The starting design was a 91-residue minibinder that lay against a nuclear transport factor 2 family protein from Gammaproteobacteria, mainly through its first helix and the long loop after it.

Target sequence: MKSGMFEPTKEQQQEIYDWFAKYDELTKAFKFEAMADRGLFPMYVITDDSTGNGVTRTWSRNDFITSMKSAMENTPEDIEYNMTRTPYMINANVAIVLTEWRPQKDSDEGALKYADVLLKENGDWRFQTMIQGGWGDFL

Starting binder sequence: VLATFQFTKDFEVSILDVERFYEDGKLKVRVRYRYRFRGRTYDEVAQINNVKDLPEDKFLRLVATILAVKIIQSGQGPPPFFYKFNPRRIN

Computed backbone of the complex, before any changes:
């Protein structure tokens, strides 16, 4: 089955959804070290900059933590927004997950999307690549 | 300036003027805003075509968040972890 069309089971897909649900709880709680434990390092970042050029970088674990702290430094308040995740499993051990984020559940105004590449390492899913637009001027 | 929201130490959005109107059953907003990113300041106008009718403070925060995402998607703003951003109002 490895060379044919792979079709993930419901259980394999649910594994990805459950993994992200746990990761999202870490982000809500600002658990930066625990978030980093969910990554492979060097982690790849794919983005673009304000001049319209594609940009790629690698992050160490510390680069990841520093960047997340910088991005999330304001005191949170509960706001209601929507995330929809769509896993595209290449096989049982490699997945690309598209996230659609909306500041309003019923509106695409201010909506954005990003993607993550996940790999299994010793049976555990980890971020290998983060793909988001508009980050290149910061790297 | 009606409100200023700080998203990061280097990224702020200020709502300067807001005009609300209904069209096609949706609340639309014409907004004059200013954003500051890495020490540079930009004044812009935008229309947002579908916005929740919320109490003023929450409404202005929602508008600023929508504008911030639009600025980010143009490559002019901070890292994209907006699902965790809760911008601090500073005026």
């Amino acid at each position: 089955m490895k060379s044919g069309m792979f079709e993930p089971t419901k259980e394999q897909q649910q594994e990805i959804y459950d993994w992200f649900a746990k990761y999202d709880e870490l982000t809500k709680a600002f658990k930066f070290e625990a978030m980093a434990d969910r990554g492979l390092f060097p982690m790849y970042v794919i983005t673009d900059d304000s001049t319209g050029n594609g940009v790629t970088r690698t992050w160490s674990r510390n680069d990841f933590i520093t960047s997340m702290k910088s991005a999330m430094e304001n005191t949170p308040e509960d706001i209601e927004y929507n995330m929809t995740r769509t896993p595209y499993m290449i096989n049982a051990n490699v997945a690309i997950v598209l996230t659609e984020w909306r500041p309003q559940k019923d509106s695409d105004e201010g909506a954005l999307k990003y993607a993550d590449v996940l790999l299994k390492e010793n049976g555990d899913w980890r971020f290998q690549t983060m793909i988001q637009g508009g980050w290149g001027d910061f790297l | 300036v009606l409100a200023t929201f700080q998203f990061t130490k280097d990224f702020e959005v200020s709502i300067l003027d807001v005009e609300r109107f209904y069209e096609d059953g949706k609340l639309k907003v014409r907004v004059r805003y200013r954003y500051r990113f890495r020490g540079r300041t930009y004044d812009e106008v935008a229309q947002i075509n579908n916005v929740k009718d919320l109490p003023e403070d929450k409404f202005l925060r929602l508008v600023a968040t929508i504008l911030a995402v639009k600025i980010i998607q143009s490559g002019q703003g901070p890292p994209p972890f907006f699902y965790k951003f809760n911008p601090r109002r500073i005026n």

The binder's helix covered target Trp101, Pro103 and Leu112, while its loop, rich in proline and aromatic residues, reached target Met68, Trp135 and Phe138. All complexes described here were modeled, and every binding outcome was a prediction rather than a measurement. Each mutant was made by substitutions in the best binder so far, called the template, and was compared with it.

The first mutant, F5Y with Y83F, scored level with the template, which was retained. Binder position 5 made no lasting contact with either ring. Without its hydroxyl, binder residue 83 stayed against target Trp101, added a backbone hydrogen bond to it and exchanged target Tyr114 for Leu112.

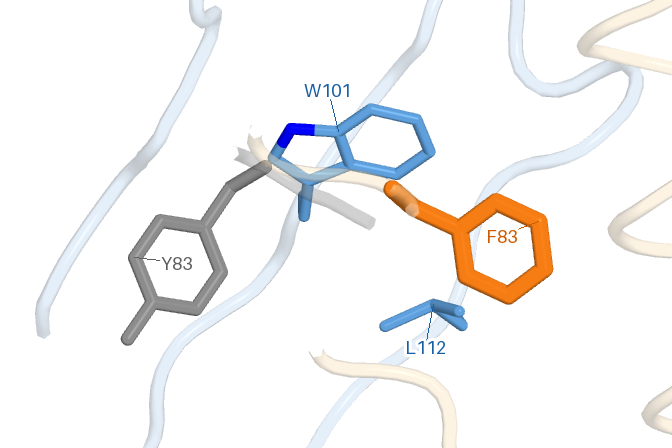
Y83F near target Trp101 and Leu112, with the old binder overlaid on the new pose; in the close-ups, old side chains are gray, new ones orange and target residues blue. Only one of the repeated predictions is pictured each time, with dashes for its possible hydrogen bonds; the text counts only contacts that most of the models share.

Combining I66E and P78L was expected to hurt severely, and no reliable complex emerged. Binder Ile66 had rested against target Pro103, Glu109 and Gly110, so a glutamate there may have been repelled by Glu109. Binder Pro78 had touched target Phe138, and leucine may also have loosened the loop.

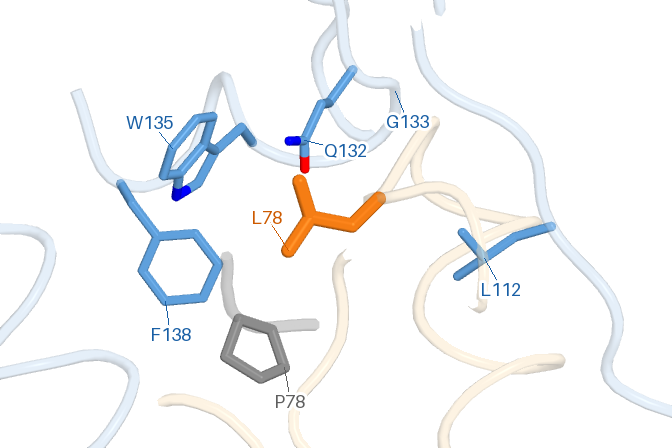
P78L overlaid on the earlier pose, near target Trp135 and Phe138.

R61H, Q76Y and F85V together made no appreciable difference and were not kept. Binder His61 lost the arginine's contact with target Ile79, whereas Tyr76 settled against target Ser50 and Val85 against target Met72 and Thr75. These small gains and losses may have cancelled.

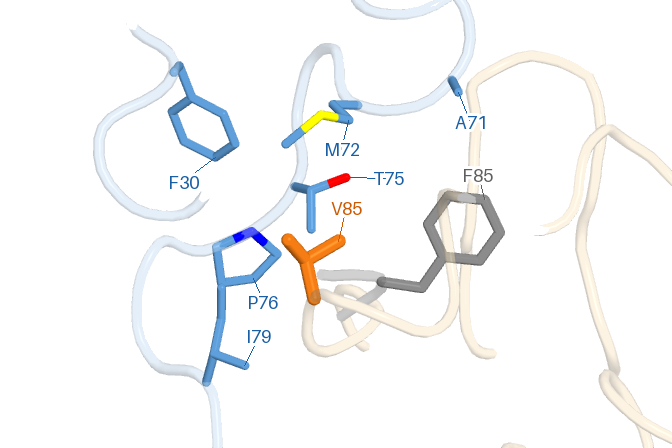
F85V among target Met72, Thr75 and Ile79.

A mutant carrying I72F, Q73R and Y83F scored above the template and replaced it. Binder Phe72 lay against target Gly134, which isoleucine had only grazed; a glycine leaves backbone exposed for a flat ring to cover. Binder Arg73 preserved the hydrogen bond to the backbone of target Ala111, while Phe83 now only brushed target Ala71. The salt bridge from binder Lys70 to target Glu109 disappeared. The ring at 72 was a plausible source of the gain, but was not tested alone.

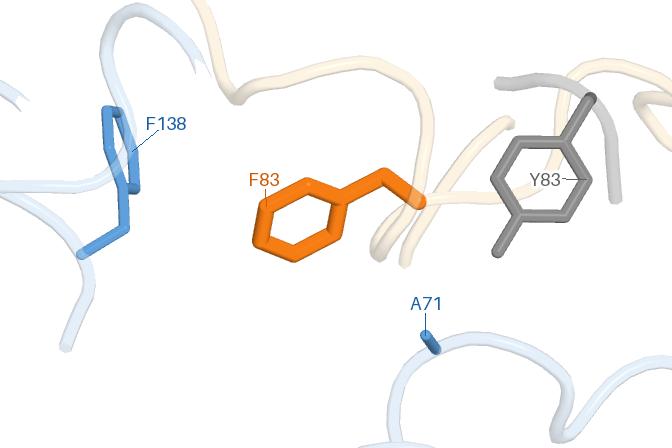
Y83F near target Ala71 and Phe138, with the old binder overlaid on the new pose.

With F37Y, I66G and N86F, the binder scored far below the template and could not be placed with confidence. Glycine removed the side chain that had met target Pro103 and Glu109, and probably weakened the helix. The other substitutions altered residues touching target Phe138 (binder 37) and target Pro76 and Ile79 (binder 86).

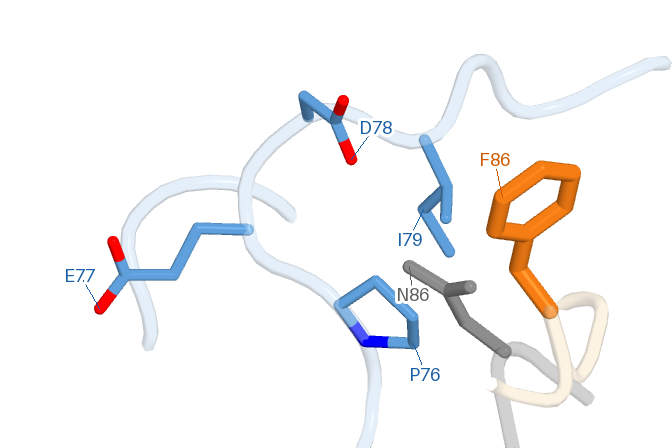
N86F beside target Pro76 and Ile79.

The set F37M, F72Y and F82Y was expected to hurt. Binder Met37 gave up the ring's contact with target Phe138, and Tyr72 moved from target Gly134 to Leu112 and Gly133. Binder Tyr82 extended its reach from target Ala71 to Met68, Gln132 and Trp135, but the added contacts apparently did not compensate.

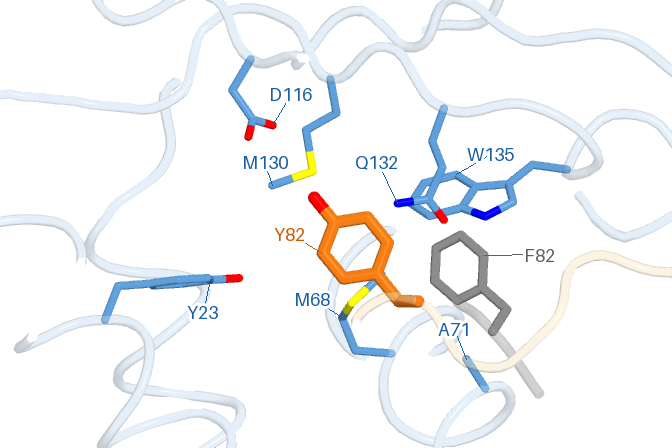
F82Y among target Met68, Ala71, Gln132 and Trp135.

F7Y, P79M and F81W also scored below the template. Binder residue 7 remained marginal, and Trp81 kept target Trp135 while exchanging Tyr114 for Met68. Binder Met79 left target Trp135 and Phe138 for Leu112. Proline rings sit well against aromatic faces, so that loss may have mattered, as may the lost contact between binder Val69 and target Trp101.

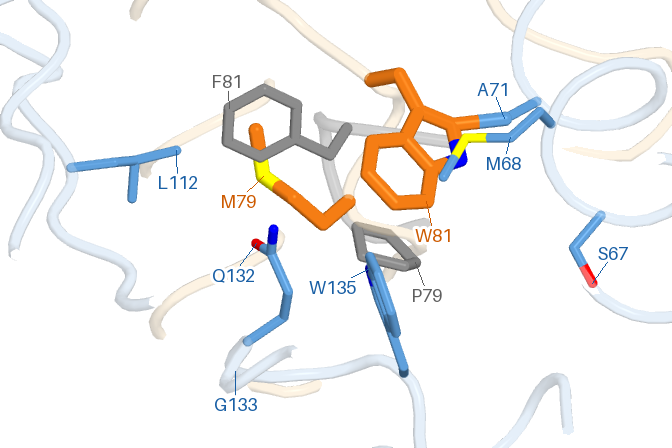
F81W and P79M near target Met68, Leu112 and Trp135.

Introducing L62Q, T65V and K84G was expected to help, and this mutant became the template. Binder Gln62 retained target Gln104 but not Pro103. Val65 met target Trp101 and Pro103 as threonine had, with a methyl replacing the hydroxyl against these largely nonpolar rings. Gly84 shed the lysine's contacts with target Phe30, Ala71, Met72 and Pro76. The pose shifted, and binder Pro80 and Phe82 gained backbone hydrogen bonds to target Trp135 and Tyr114, respectively, although binder Asn49 and Lys52 lost theirs. The flexibility of glycine may have allowed the loop to reseat.

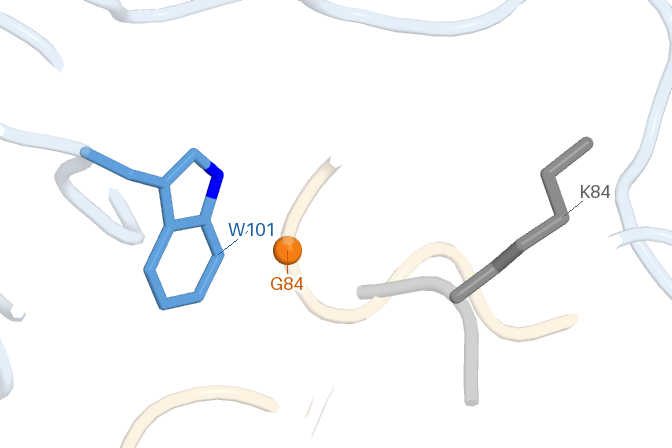
K84G near target Trp101, with the old binder overlaid on the new pose.

The combination of K58Y, F83H and R88M fell far below the template and gave no dependable pose. Binder Phe83 had by now nestled among target Thr27, Met68, Met72 and Tyr81, a mostly hydrophobic site that probably suited the more polar histidine poorly. Binder Lys58 had only skimmed target Glu80, and Arg88 had touched target Pro76.

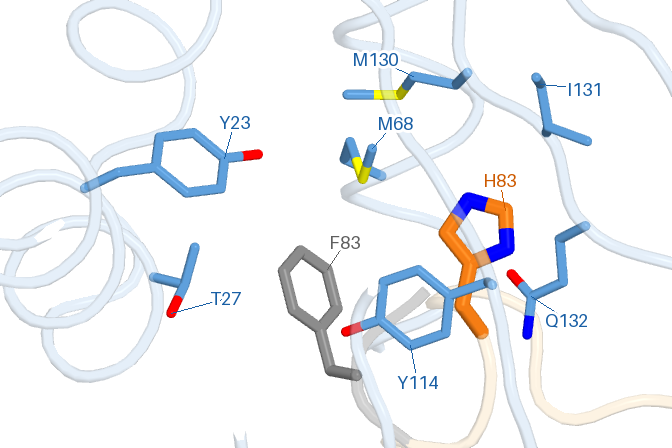
F83H overlaid on the earlier pose, near target Thr27, Met68 and Tyr114.

A large loss was likewise predicted for P78K, F82N and F83Y, whose position on the target was uncertain. All three added polarity where binder rings had met the target: Pro78 at target Phe138, Phe82 at target Met130 and Gln132, and Phe83 at target Met68 and Met72. Burying polar groups there without partners would be costly.

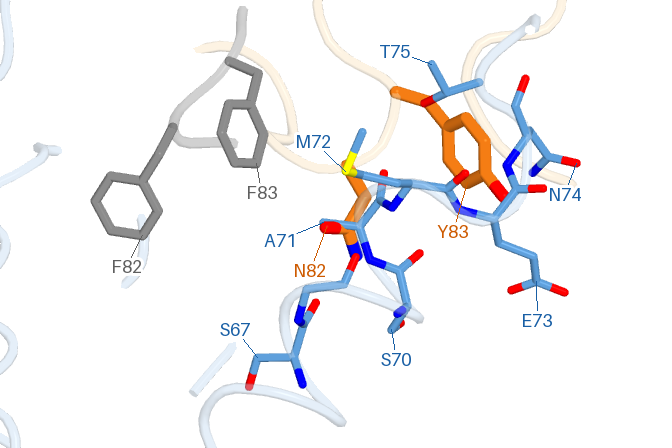
F83Y and F82N overlaid on the earlier pose, near target Met68, Ala71 and Met72.

F7L, K52R and R73Q were expected to hurt greatly. Binder Leu7 made no steady contact, but Arg52 formed a salt bridge with target Glu80, and Gln73 kept the bond to target Ala111 while touching Leu112. However, the pose shifted, separating binder Val65, Pro80 and Phe81 from target Trp101, Trp135 and Met68, respectively. New polar contacts around binder residues 49 to 52 seemed a poor exchange for these central ones.

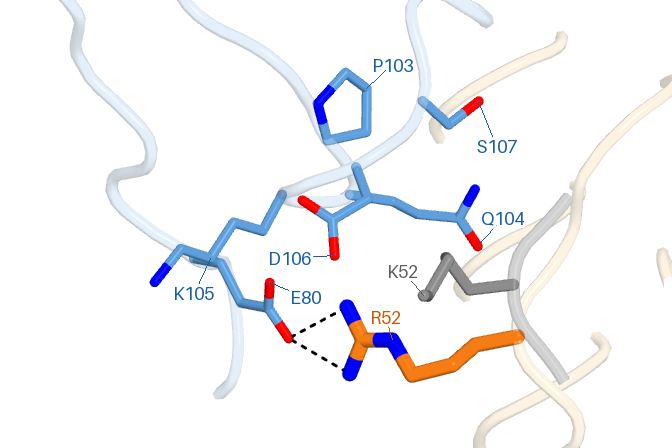
K52R near target Glu80 and Gln104.

The pair F37L and F85Y scored below the template. Binder Tyr85 lay against target Trp101 just as phenylalanine had, whereas Leu37, like methionine earlier, failed to hold target Phe138. The backbone bond from binder Pro80 to target Trp135 was also lost, as was the contact of binder Phe83 with target Thr27.

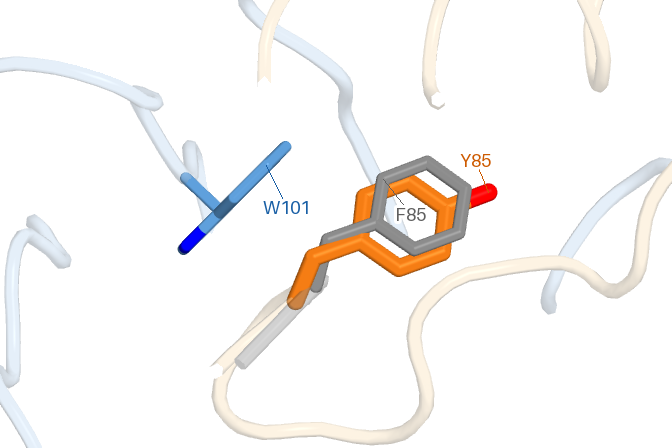
F85Y beside target Trp101.

For F7V, V69I and P80V, the score dropped far below the template's, without a trustworthy complex. Binder Val69 had fitted among target Trp101, Gly110 and Leu112, perhaps with no room for another carbon. Binder Pro80 had touched target Leu112 and made backbone bonds to Gln132 and Trp135, an arrangement that may have needed proline's rigidity. Binder Phe7 had been peripheral.

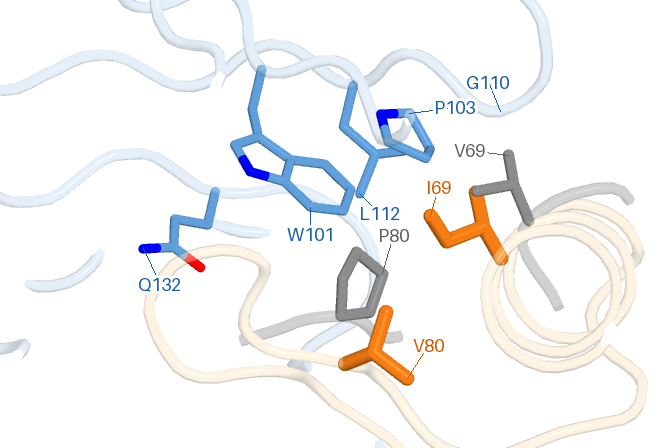
V69I and P80V near target Trp101, Leu112 and Gln132.

Q6H, F72L and P79L were together expected to hurt badly, and the binder's placement became unreliable. Binder Gln6 had scarcely reached target Asn74. The two leucines replaced Phe72, over target Gly134, and Pro79, against target Gly134, Trp135 and Phe138, suggesting that this surface needed ring shapes as well as hydrophobicity.

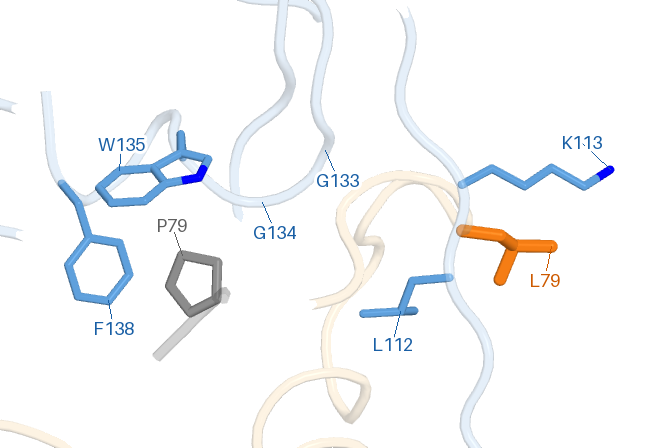
P79L overlaid on the earlier pose, near target Gly134, Trp135 and Phe138.

Pairing L54S with P79I also scored far below the template and left the pose unresolved. Binder Leu54 had only glanced off target Gln104, so the loss of Pro79 was the likelier cause, in line with the methionine and leucine mutants. An effect of serine on the binder's own fold could not be excluded.

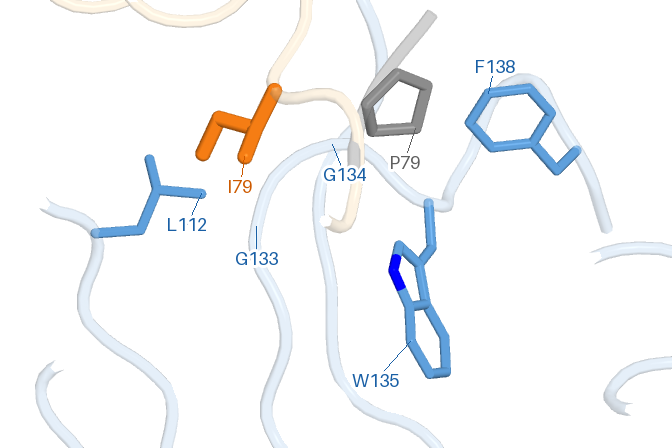
P79I near target Gly134, Trp135 and Phe138.

N50D with F85Y scored above the template and was carried forward. Binder Asp50 kept the backbone hydrogen bond to target Ser107, and Tyr85 stayed against target Trp101, so the local contacts did not explain the gain. Elsewhere, binder Lys9 formed a salt bridge with target Glu73. The appearance of F85Y in an improved mutant suggested that F37L had caused the earlier pair's decline.

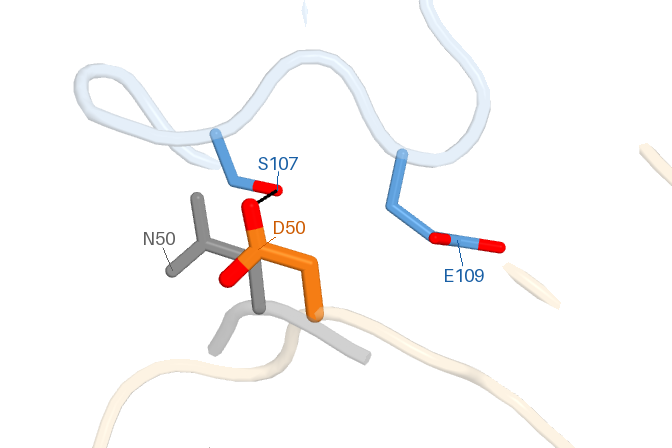
N50D near target Ser107 and Glu109.

A steep decline was expected from R38P, I48Q and R88N. Binder Gln48 still met target Glu109, but Pro38 lost target Phe138, and Asn88 lost the arginine's faint contacts around target Thr75. As the pose shifted, binder Phe37 also left Phe138 and the salt bridge to target Glu73 broke. Proline may have distorted the turn presenting binder residues 37 and 38.

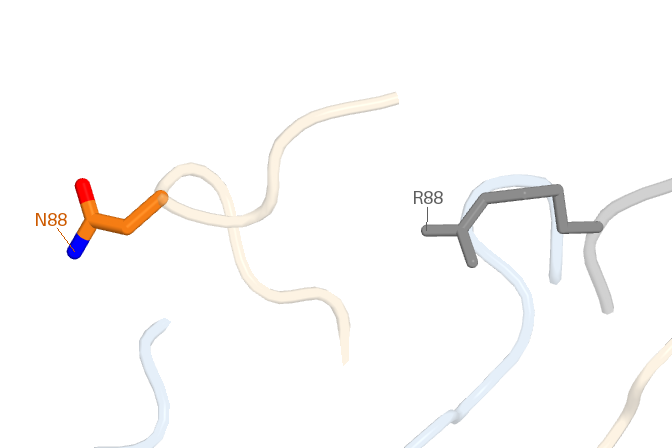
R88N with the old binder overlaid on the new pose and no target residue close enough to draw.

The mutant with F82Y and N86W scored below the template. Binder Tyr82 retained target Trp59, Met68 and Met130 but exchanged Trp135 for Gln132; its hydroxyl may have suited this hydrophobic pocket poorly. Binder Trp86 added target Tyr81 to its contacts, while Phe83 lost that residue, possibly through crowding. A salt bridge from binder Arg61 to target Asp78 appeared, and the one to target Glu73 vanished.

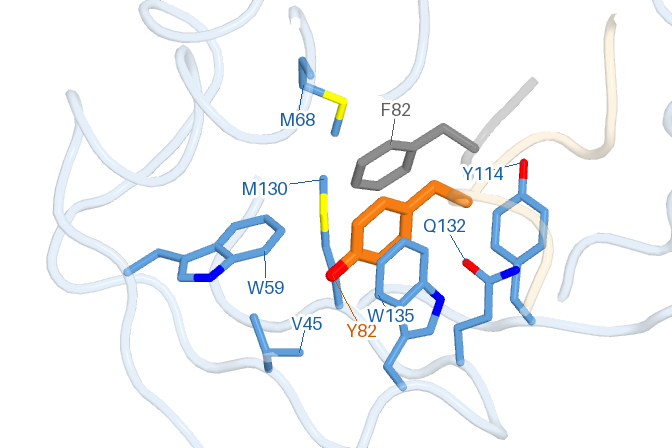
F82Y among target Trp59, Met68, Met130 and Gln132.

D50N, F81E and F82Y were expected to hurt heavily and yielded no credible pose. Glutamate put a charge where binder Phe81 had lain against target Ala71 and Trp135. This was probably the largest penalty, since Asn50 and Tyr82 had each occurred in complexes that could be placed.

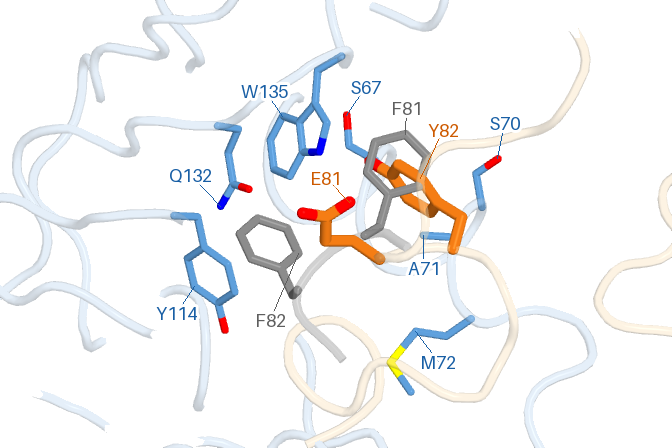
F82Y and F81E overlaid on the earlier pose, near target Ala71, Gln132 and Trp135.

The best design overall was the N50D and F85Y mutant, which also carried L62Q, T65V, I72F, Q73R, Y83F and K84G. It scored far above the starting design, and its interface was predicted with confidence.

Final binder sequence: VLATFQFTKDFEVSILDVERFYEDGKLKVRVRYRYRFRGRTYDEVAQINDVKDLPEDKFLRQVAVILAVKIFRSGQGPPPFFFGYNPRRIN

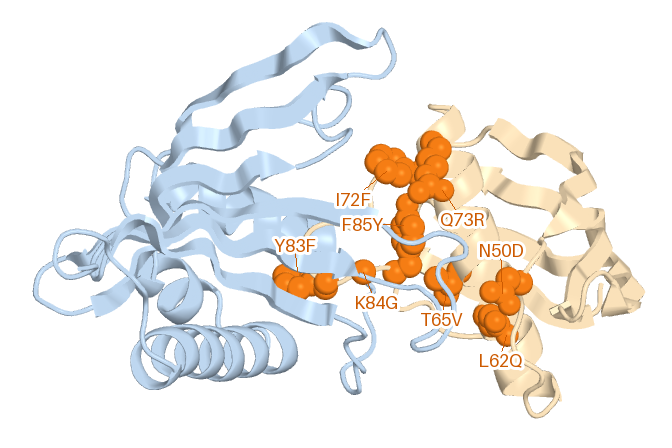
The final complex, with the target pale blue, the binder pale orange and side chains that differ from the start as orange spheres.

Although no substitution was tested alone, the predictions favored a mainly hydrophobic interface. On the binder's helix, they favored compact nonpolar side chains, Val65, Ile66 and Val69, over target Trp101, Pro103 and Leu112, with Phe72 over target Gly134 and Arg73 bonded to the backbone of target Ala111. In the loop, they favored prolines at 78 to 80 along target Leu112, Trp135 and Phe138, then phenylalanines at 81 to 83 against the surface formed by target Trp59, Met68, Met72, Met130 and Trp135, followed by Gly84 and Tyr85 near target Trp101. Binder Phe37 and Arg38 covered target Phe138, and polar residues such as binder Lys9 and Asp50 suited the rim. The changes to avoid, judged by the mutants that scored lower, were replacing the loop prolines, putting polar or charged groups at 81 to 83 in the settled loop, losing the ring at 37 or 72, placing glutamate or glycine at 66, and trading central packing for peripheral salt bridges.